The binding site on this target, a nuclear transport factor 2 family protein from an Actinomycetes bacterium, mixes nonpolar side chains with charged groups and exposed backbone, much of it in loops. A binder must cover the nonpolar surface without leaving polar atoms short of hydrogen-bond partners. Every structure and outcome here was computed, and none was measured.

Target sequence: MERARHPKIRAQLPRLREIPRESSELLNANDFTELQQLLSRYCHIVDTTAWDELDHIFTDDASVTVAGVYPTATGLAALRELYARMNHPIAHTSSSVIVVEDGDARARLASKWVTVRVDGSTGTGVYEDVVERTPVGWRIRERVAKPAVPARPVPA

Starting 65-residue minibinder: GMEEEIKAGAEALQEAYEKGEISDSQIIDLYLYALRERRENPSEEVEIELEVFKIIFQKNGIFPT

Computed backbone of the complex, before any changes:
């Protein structure tokens, strides 16, 4: 199968399944469950503006990049400032998660987000994450937020 | 030049935004149009437009989500 020439599946998927599932170093079912909880906690924390709880979803040295819009913010203090200054939607939902193991206690995620804004409009796009297992659970180490680019112009 | 065009565009867009003539979601849509244009037809003109959007997003806390 020639993936490079398929117009609908252009490098959107992370590399998958390079490591056998029988290895003790692979993510187990509990890890997948915890990662879903992590993504859900992010949505709840942002939707409720609970910026003092960002360490429940981010590592102390985590970075967030809003692709092409905001410079990378690094560390919990900078993240609090970034999130506090943004006009947030009413609600986030995050789904369609692909998890790829990326070394000891580490994974890469691609997930989709859909938001509802205060004016009733919606947004959508992808989060590309690096996540790490810490003594207190999984945390996001790097997040890049990429809004979805429309396939066709939107008429007035 | 390019810096002058970016400044003029940002001032115009900021004024329209402050007057309520364009909303957050409308600015986000225009930004997404510009991203597609860059992908399909890269140019200095589209880079100027994208820089204008970055300035307005950062100044007003607009998050393209």
């Amino acid at each position: 199968m020639e993936r490079a020439r398929h117009p609908k599946i252009r490098a959107q998927l992370p590399r998958l399944r390079e490591i056998p599932r029988e290895s003790s170093e692979l993510l187990n079912a509990n890890d997948f469950t915890e990662l879903q909880q992590l993504l859900s906690r992010y949505c709840h924390i942002v939707d409720t503006t609970a910026w003092d709880e960002l360490d429940h979803i981010f590592t102390d040295d985590a970075s967030v990049t809003v692709a092409g819009v905001y410079p990378t913010a690094t560390g919990l203090a900078a993240l609090r400032e970034l999130y506090a200054r943004m006009n947030h939607p009413i609600a986030h939902t995050s789904s369609s998660v692909i998890v790829v193991e990326d070394g000891d206690a580490r994974a890469r995620l691609a997930s989709k987000w859909v938001t509802v804004r205060v004016d009733g409009s919606t947004g959508t796009g992808v989060y590309e994450d690096v996540v790490e297992r810490t003594p207190v659970g999984w945390r996001i180490r790097e997040r890049v937020a990429k809004p979805a680019v429309p396939a066709r112009p939107v008429p007035a | 030049g390019m810096e002058e065009e970016i400044k003029a565009g940002a001032e115009a867009l900021q004024e329209a935004y402050e007057k309520g003539e364009i909303s957050d979601s409308q600015i986000i849509d225009l930004y997404l149009y510009a991203l597609r244009e860059r992908r399909e037809n890269p140019s200095e003109e589209v880079e100027i437009e994208l820089e204008v959007f970055k300035i307005i997003f950062q100044k007003n806390g607009i998050f393209p989500t």

Each step mutated the working design, the best binder up to that point, and was compared with it. A variant was carried forward only if its predicted binding was stronger.

## Step 1: Arg36 and Ile62

With R36E/I62V, predicted affinity fell, and the complex could not be modelled reliably. In helix 2, Arg36 had lain along target residues Val149 and Ala151 to Pro153, hydrogen-bonding to the backbone of Pro150 and Arg152. Glutamate is shorter and cannot donate such bonds, a plausible cost. The effect of shortening Ile62, whose backbone bonded to target Tyr70, could not be separated.

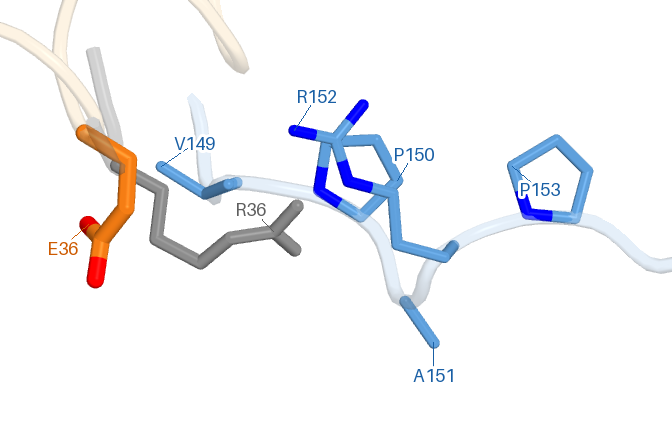
R36E beside target Val149 to Pro153, with the old side chain gray, the new one orange and target residues blue. Dashes in these pictures mark polar contacts in a single prediction; some don't hold up in repeat predictions, and the text doesn't count them.

## Step 2: Leu32 and Arg39

L32F/R39K made predicted binding much weaker and left the binder's placement uncertain. Leu32 had rested against target Pro147 and Pro150, where an aromatic ring may be too bulky. Arg39 had only grazed target Val149 and Pro150, but its replacement may also have contributed.

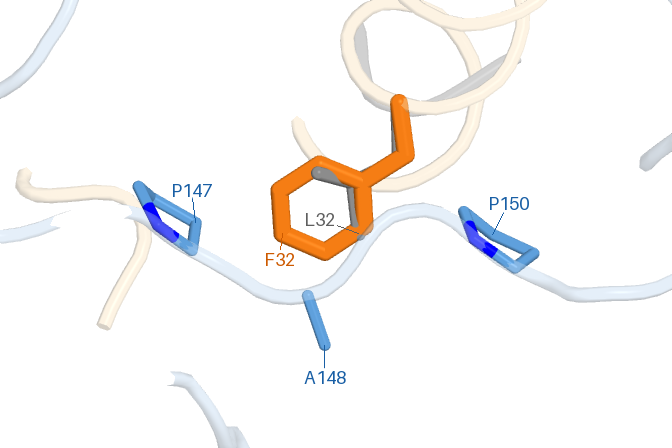
L32F with target Pro147, Ala148 and Pro150.

## Step 3: Tyr31

Computed binding went down with Y31F. The helix 2 ring still met target Val69, but removing the hydroxyl eliminated a hydrogen bond to the backbone of target Ala67. That bond probably helped in this version of the binder.

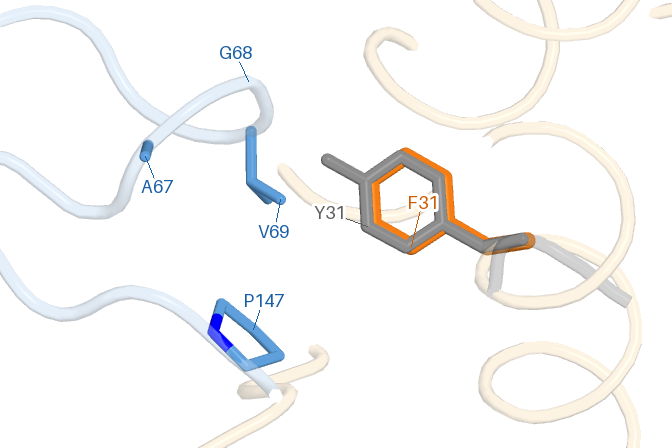
Y31F with target Ala67 to Val69 and Pro147.

## Step 4: Ile28

I28T was predicted to impair binding. Both side chains made only marginal contact with target Arg117, which binder Ser25 now also touched. These contacts did not explain the decline, although threonine's lower helix propensity may have mattered in helix 2.

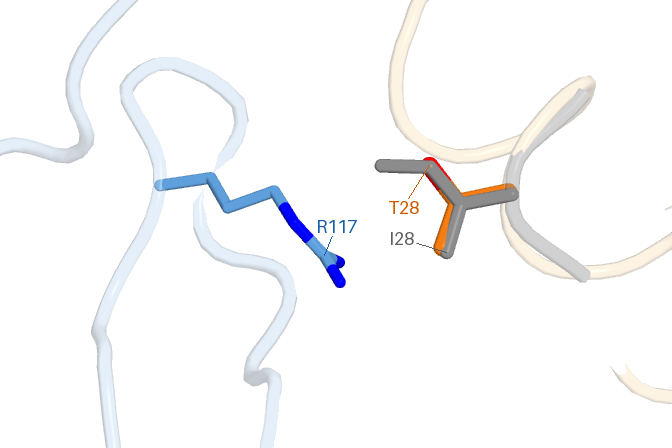
I28T beside target Arg117.

## Step 5: Leu32 and Tyr33

Predicted affinity fell sharply with L32N/Y33F, and no dependable binding geometry emerged. Asparagine would offer the target's Pro147 and Pro150 a polar amide in place of leucine's hydrocarbon. Phenylalanine retained the ring with which Tyr33 had met target Val154, so position 32 seemed the likelier cause, though it was not isolated.

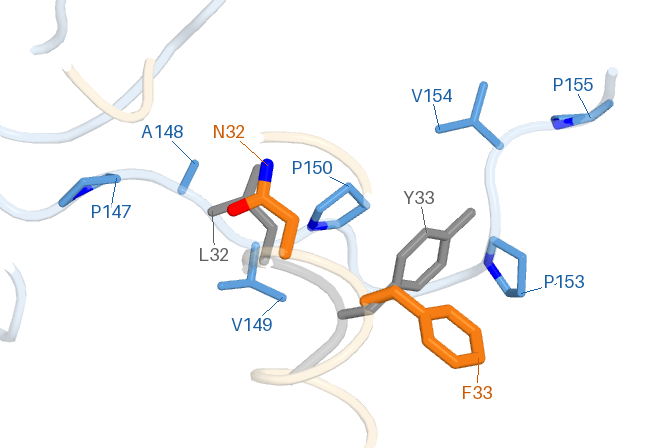
L32N/Y33F with target Pro147 to Pro150 and Pro153 to Pro155.

## Step 6: Leu35 and Arg36

The L35F/R36Q variant was predicted to bind more weakly, in an uncertain orientation. Both original residues had contacted target Val149. Phenylalanine may have crowded it, or glutamine may have lacked arginine's reach to the neighboring target backbone.

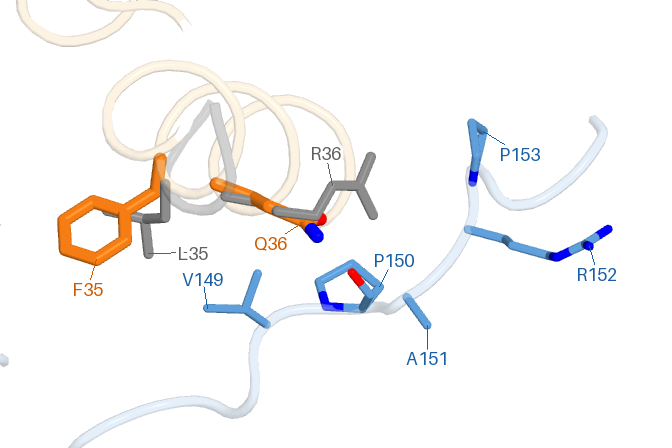
L35F/R36Q along target Val149 to Pro153.

## Step 7: Ile28 and Gln58

For I28Q/Q58L, computed binding went down and the interface was unresolved. Gln58, in helix 3, had touched target Tyr70 and hydrogen-bonded to the backbone of target Val69, which a leucine side chain cannot do. Its own backbone had bonded to target Arg85. Since replacing Ile28 had already lowered predicted affinity, either mutation could have been responsible.

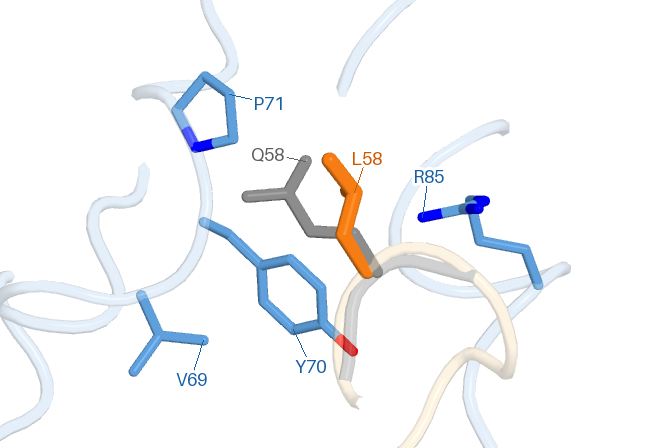
Q58L with target Val69 to Pro71 and Arg85.

## Step 8: Pro64

P64V gave weaker predicted binding. In the binder's C-terminal loop, valine kept proline's contacts with target Val69 and Pro147, but both it and binder Phe63 lost touch with target Val66. Binder Ile28 gained contact with target Arg117. Proline's rigid ring may have helped hold the loop against Val66.

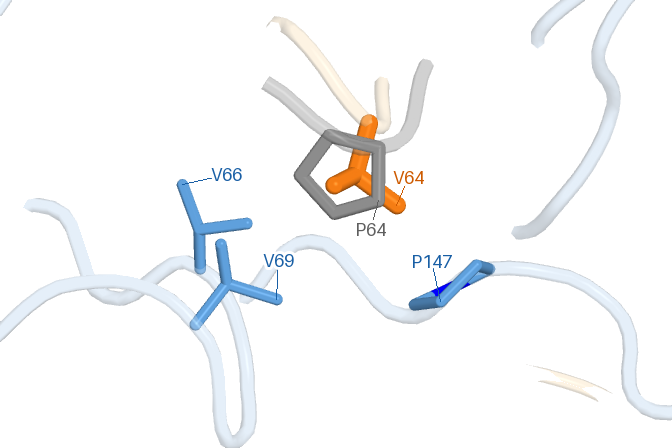
P64V with target Val66, Val69 and Pro147.

## Step 9: Gly61

G61V was predicted to impair binding severely and yielded no trustworthy complex. Gly61, just after helix 3, had formed a backbone-to-backbone hydrogen bond with target Asn87. Glycine allows close approaches and backbone angles that branched valine disfavors, and this loop probably needed that freedom.

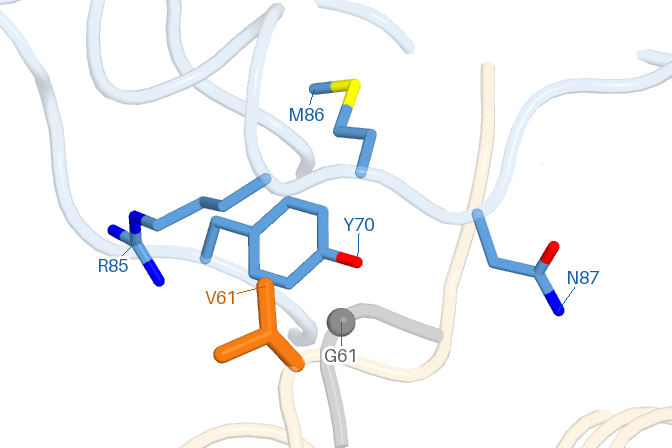
G61V with target Tyr70 and Arg85 to Asn87.

## Step 10: Ser25 and Asn60

Computed binding went far down with S25R/N60K, and the binder could not be positioned with confidence. Ser25 had hydrogen-bonded to target Asp119, and the Asn60 backbone to target Asn87. Although arginine can pair with aspartate, it may have been too large here, or repelled by nearby target Arg117. Lysine might also have disturbed the end of helix 3.

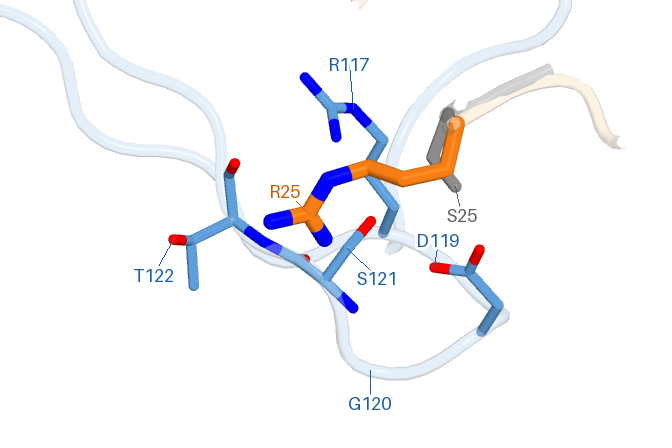
S25R, laid onto the earlier design's pose, with target Arg117 and Asp119 to Thr122.

## Step 11: Glu5 and Tyr33

Predicted affinity rose with E5R/Y33N, which became the working design. Tyr33 had touched target Val154, whereas Asn33 touched both Pro153 and Val154 and hydrogen-bonded to the Val154 backbone. Binder Asp29 also reached Val154. Binder Arg39 took over the bond to the target's Pro150 backbone from Arg36, which also lost contact with Val149.

A compact amide may suit this exposed backbone better than a large ring. Position 5, in helix 1, made no persistent target contact before or after, but an indirect contribution could not be excluded.

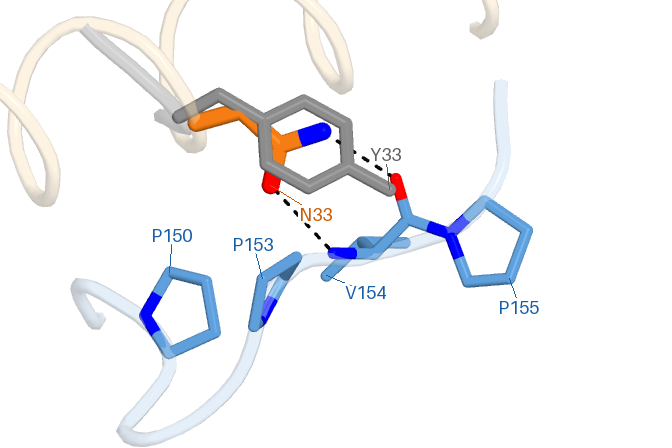
Y33N with target Pro150 and Pro153 to Pro155.

## Step 12: Leu32 and Asn33

L32F/N33D was predicted to bind far more weakly, with no reliable arrangement of the two chains. Phenylalanine again replaced the leucine facing target Pro147 and Pro150. Aspartate added a negative charge and removed the amide donor, which may have supplied the bond to target Val154. Either change could account for the loss.

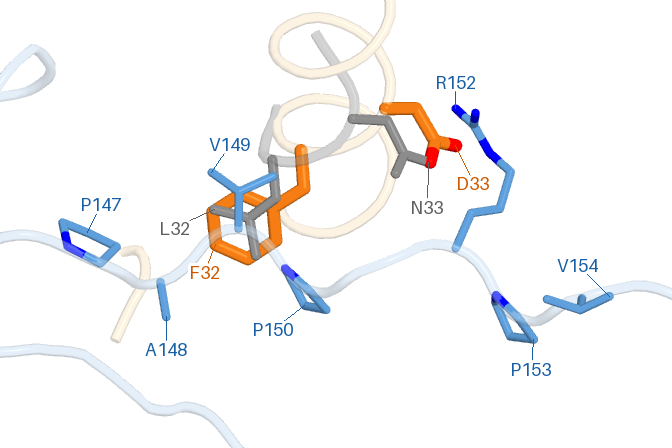
L32F/N33D with target Pro147 to Pro150 and Arg152 to Val154.

## Step 13: Ile62

I62Y caused a large fall in predicted affinity and left the binding mode in doubt. Ile62 had bonded to target Tyr70 through its backbone, which tyrosine shares, so the contact alone did not explain the result. The larger ring may have displaced the binder's loop.

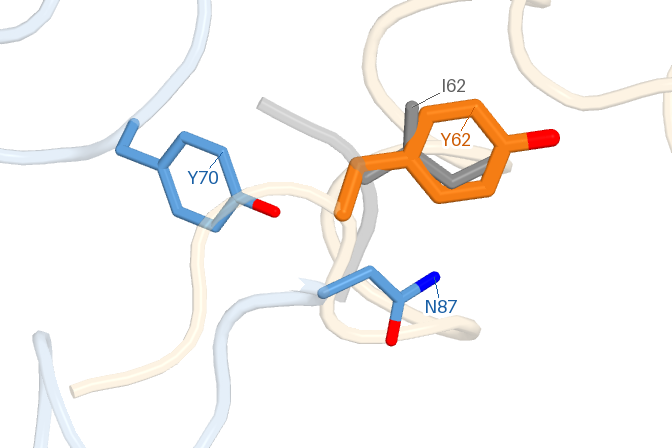
I62Y, laid onto the earlier design's pose, with target Tyr70 and Asn87.

## Step 14: Phe63

F63N made predicted binding much stronger and was carried forward. Phe63 had contacted target Val66, Tyr70, Leu82 and Met86, of which Asn63 kept only Met86. Elsewhere in the binder, Tyr31 gained a hydrogen bond to the target's Ala67 backbone, the Gly61 backbone gained one to target Asn87, and Lys54 lost contact with target Gly68. Despite its nonpolar neighbors, the ring may have kept the loop from settling into a favorable hydrogen-bonding position.

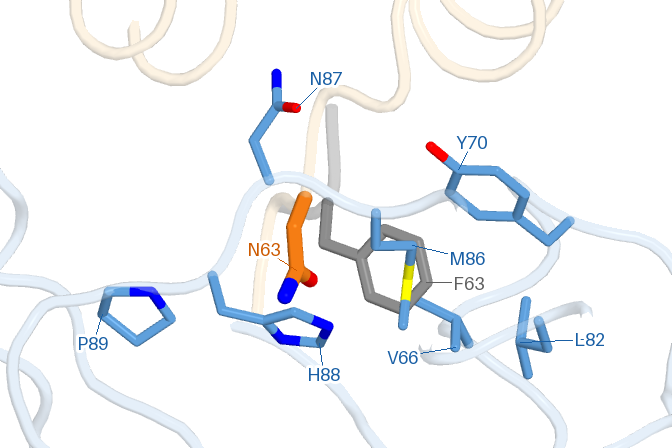
F63N with target Val66, Tyr70, Leu82 and Met86 to Pro89.

## Step 15: Glu37 and Asn41

E37K/N41E left computed binding essentially unchanged and was not retained. Neither position, in helix 2 and the following loop, engaged the target consistently in either design, which probably explains the tolerance of altered charges.

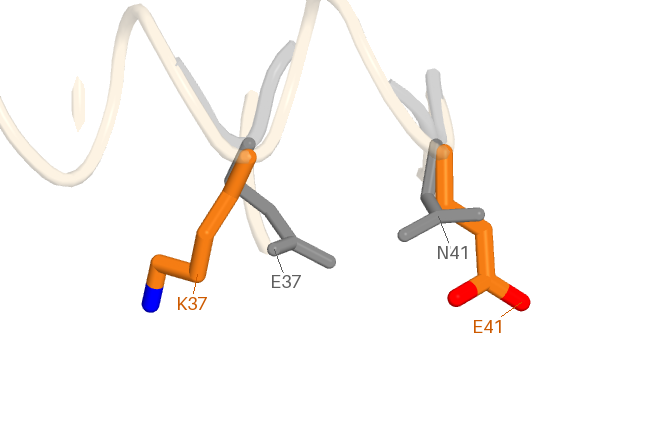
E37K/N41E, with no target residue close enough to be drawn.

## Step 16: Tyr31 and Phe53

Predicted affinity held about level with Y31F/F53L, so the working design stayed. Phe31 lost the bond to target Ala67 but touched Gly68 as well as Val69. Position 53, in helix 3, remained outside the interface. Binder Asn63 gained a bond to the target's Asn87 backbone, and binder Pro64 bonded through its backbone to target Arg117 and replaced Leu32 against target Pro147. These gains may have offset the missing hydroxyl, unlike in step 3.

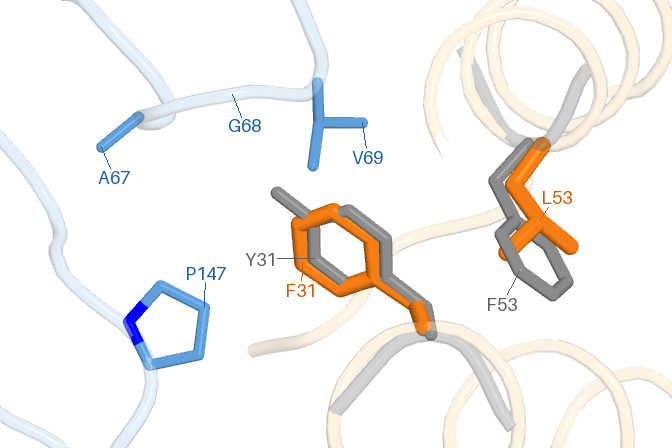
Y31F/F53L with target Ala67 to Val69 and Pro147.

## Step 17: Tyr31 and Thr65

Y31F/T65S made little difference to predicted binding and was not adopted. Phe31 retained target Val69 but lacked the Ala67 bond. The terminal Ser65 gave up threonine's contacts with target Trp113 and Ala145, and its backbone bonded to target Thr115 and Arg117. Binder Asn63 bonded to target His88, while Pro64 and Leu32 shifted contacts as in step 16. Losses and gains apparently balanced.

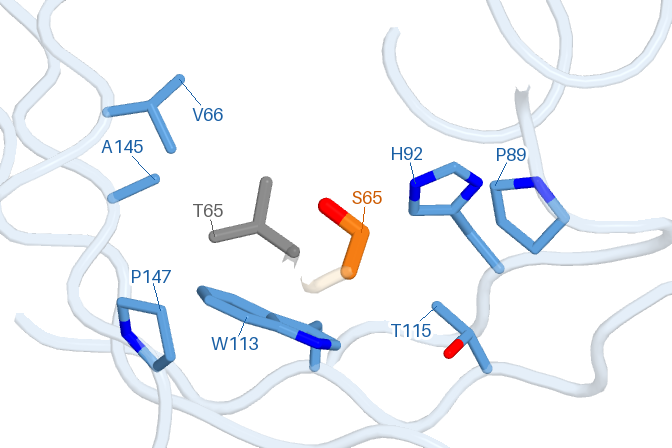
T65S with target Val66, Trp113, Thr115, Ala145 and Pro147.

## What the predictions favor

The best design overall carried E5R/Y33N/F63N. It had a confidently modelled interface and was predicted to bind far more tightly than the starting minibinder.

Final sequence: GMEERIKAGAEALQEAYEKGEISDSQIIDLYLNALRERRENPSEEVEIELEVFKIIFQKNGINPT

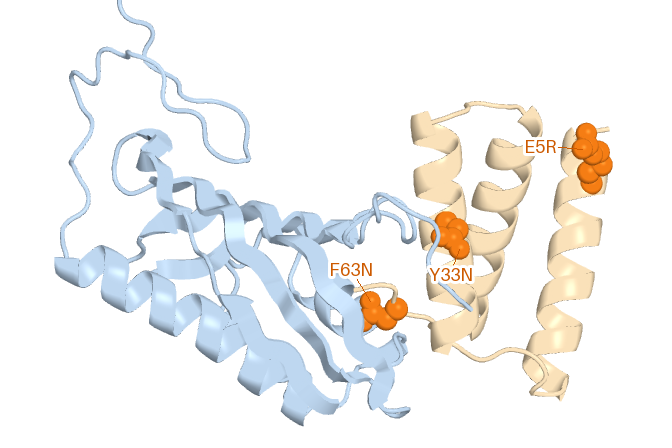
The whole final complex, with the target pale blue, the binder pale orange and side chains differing from the start as orange spheres.

Along the target's Pro147 to Val154 stretch, the predictions favor a binder with aliphatic Leu32 and Leu35, long, hydrogen-bond-donating Arg36 and Arg39, and a compact amide at position 33. They also support keeping Ile28, a small Ser25 opposite target Asp119, and Gln58 opposite the target's Val69 backbone. Apart from Ile28, these preferences rest on paired mutations. Binder position 31 kept a ring against target Val69 throughout, and its hydroxyl appeared helpful in the starting design but dispensable in later combinations.

The binder's C-terminal loop supplies backbone hydrogen bonds to target Tyr70 and Asn87. There the predictions favor flexible Gly61, aliphatic Ile62, small, polar Asn63 and rigid Pro64. They argue most strongly against a branched side chain at 61 and aromatic bulk at 62 or 63, and every variant that replaced Leu32 also had much weaker predicted binding.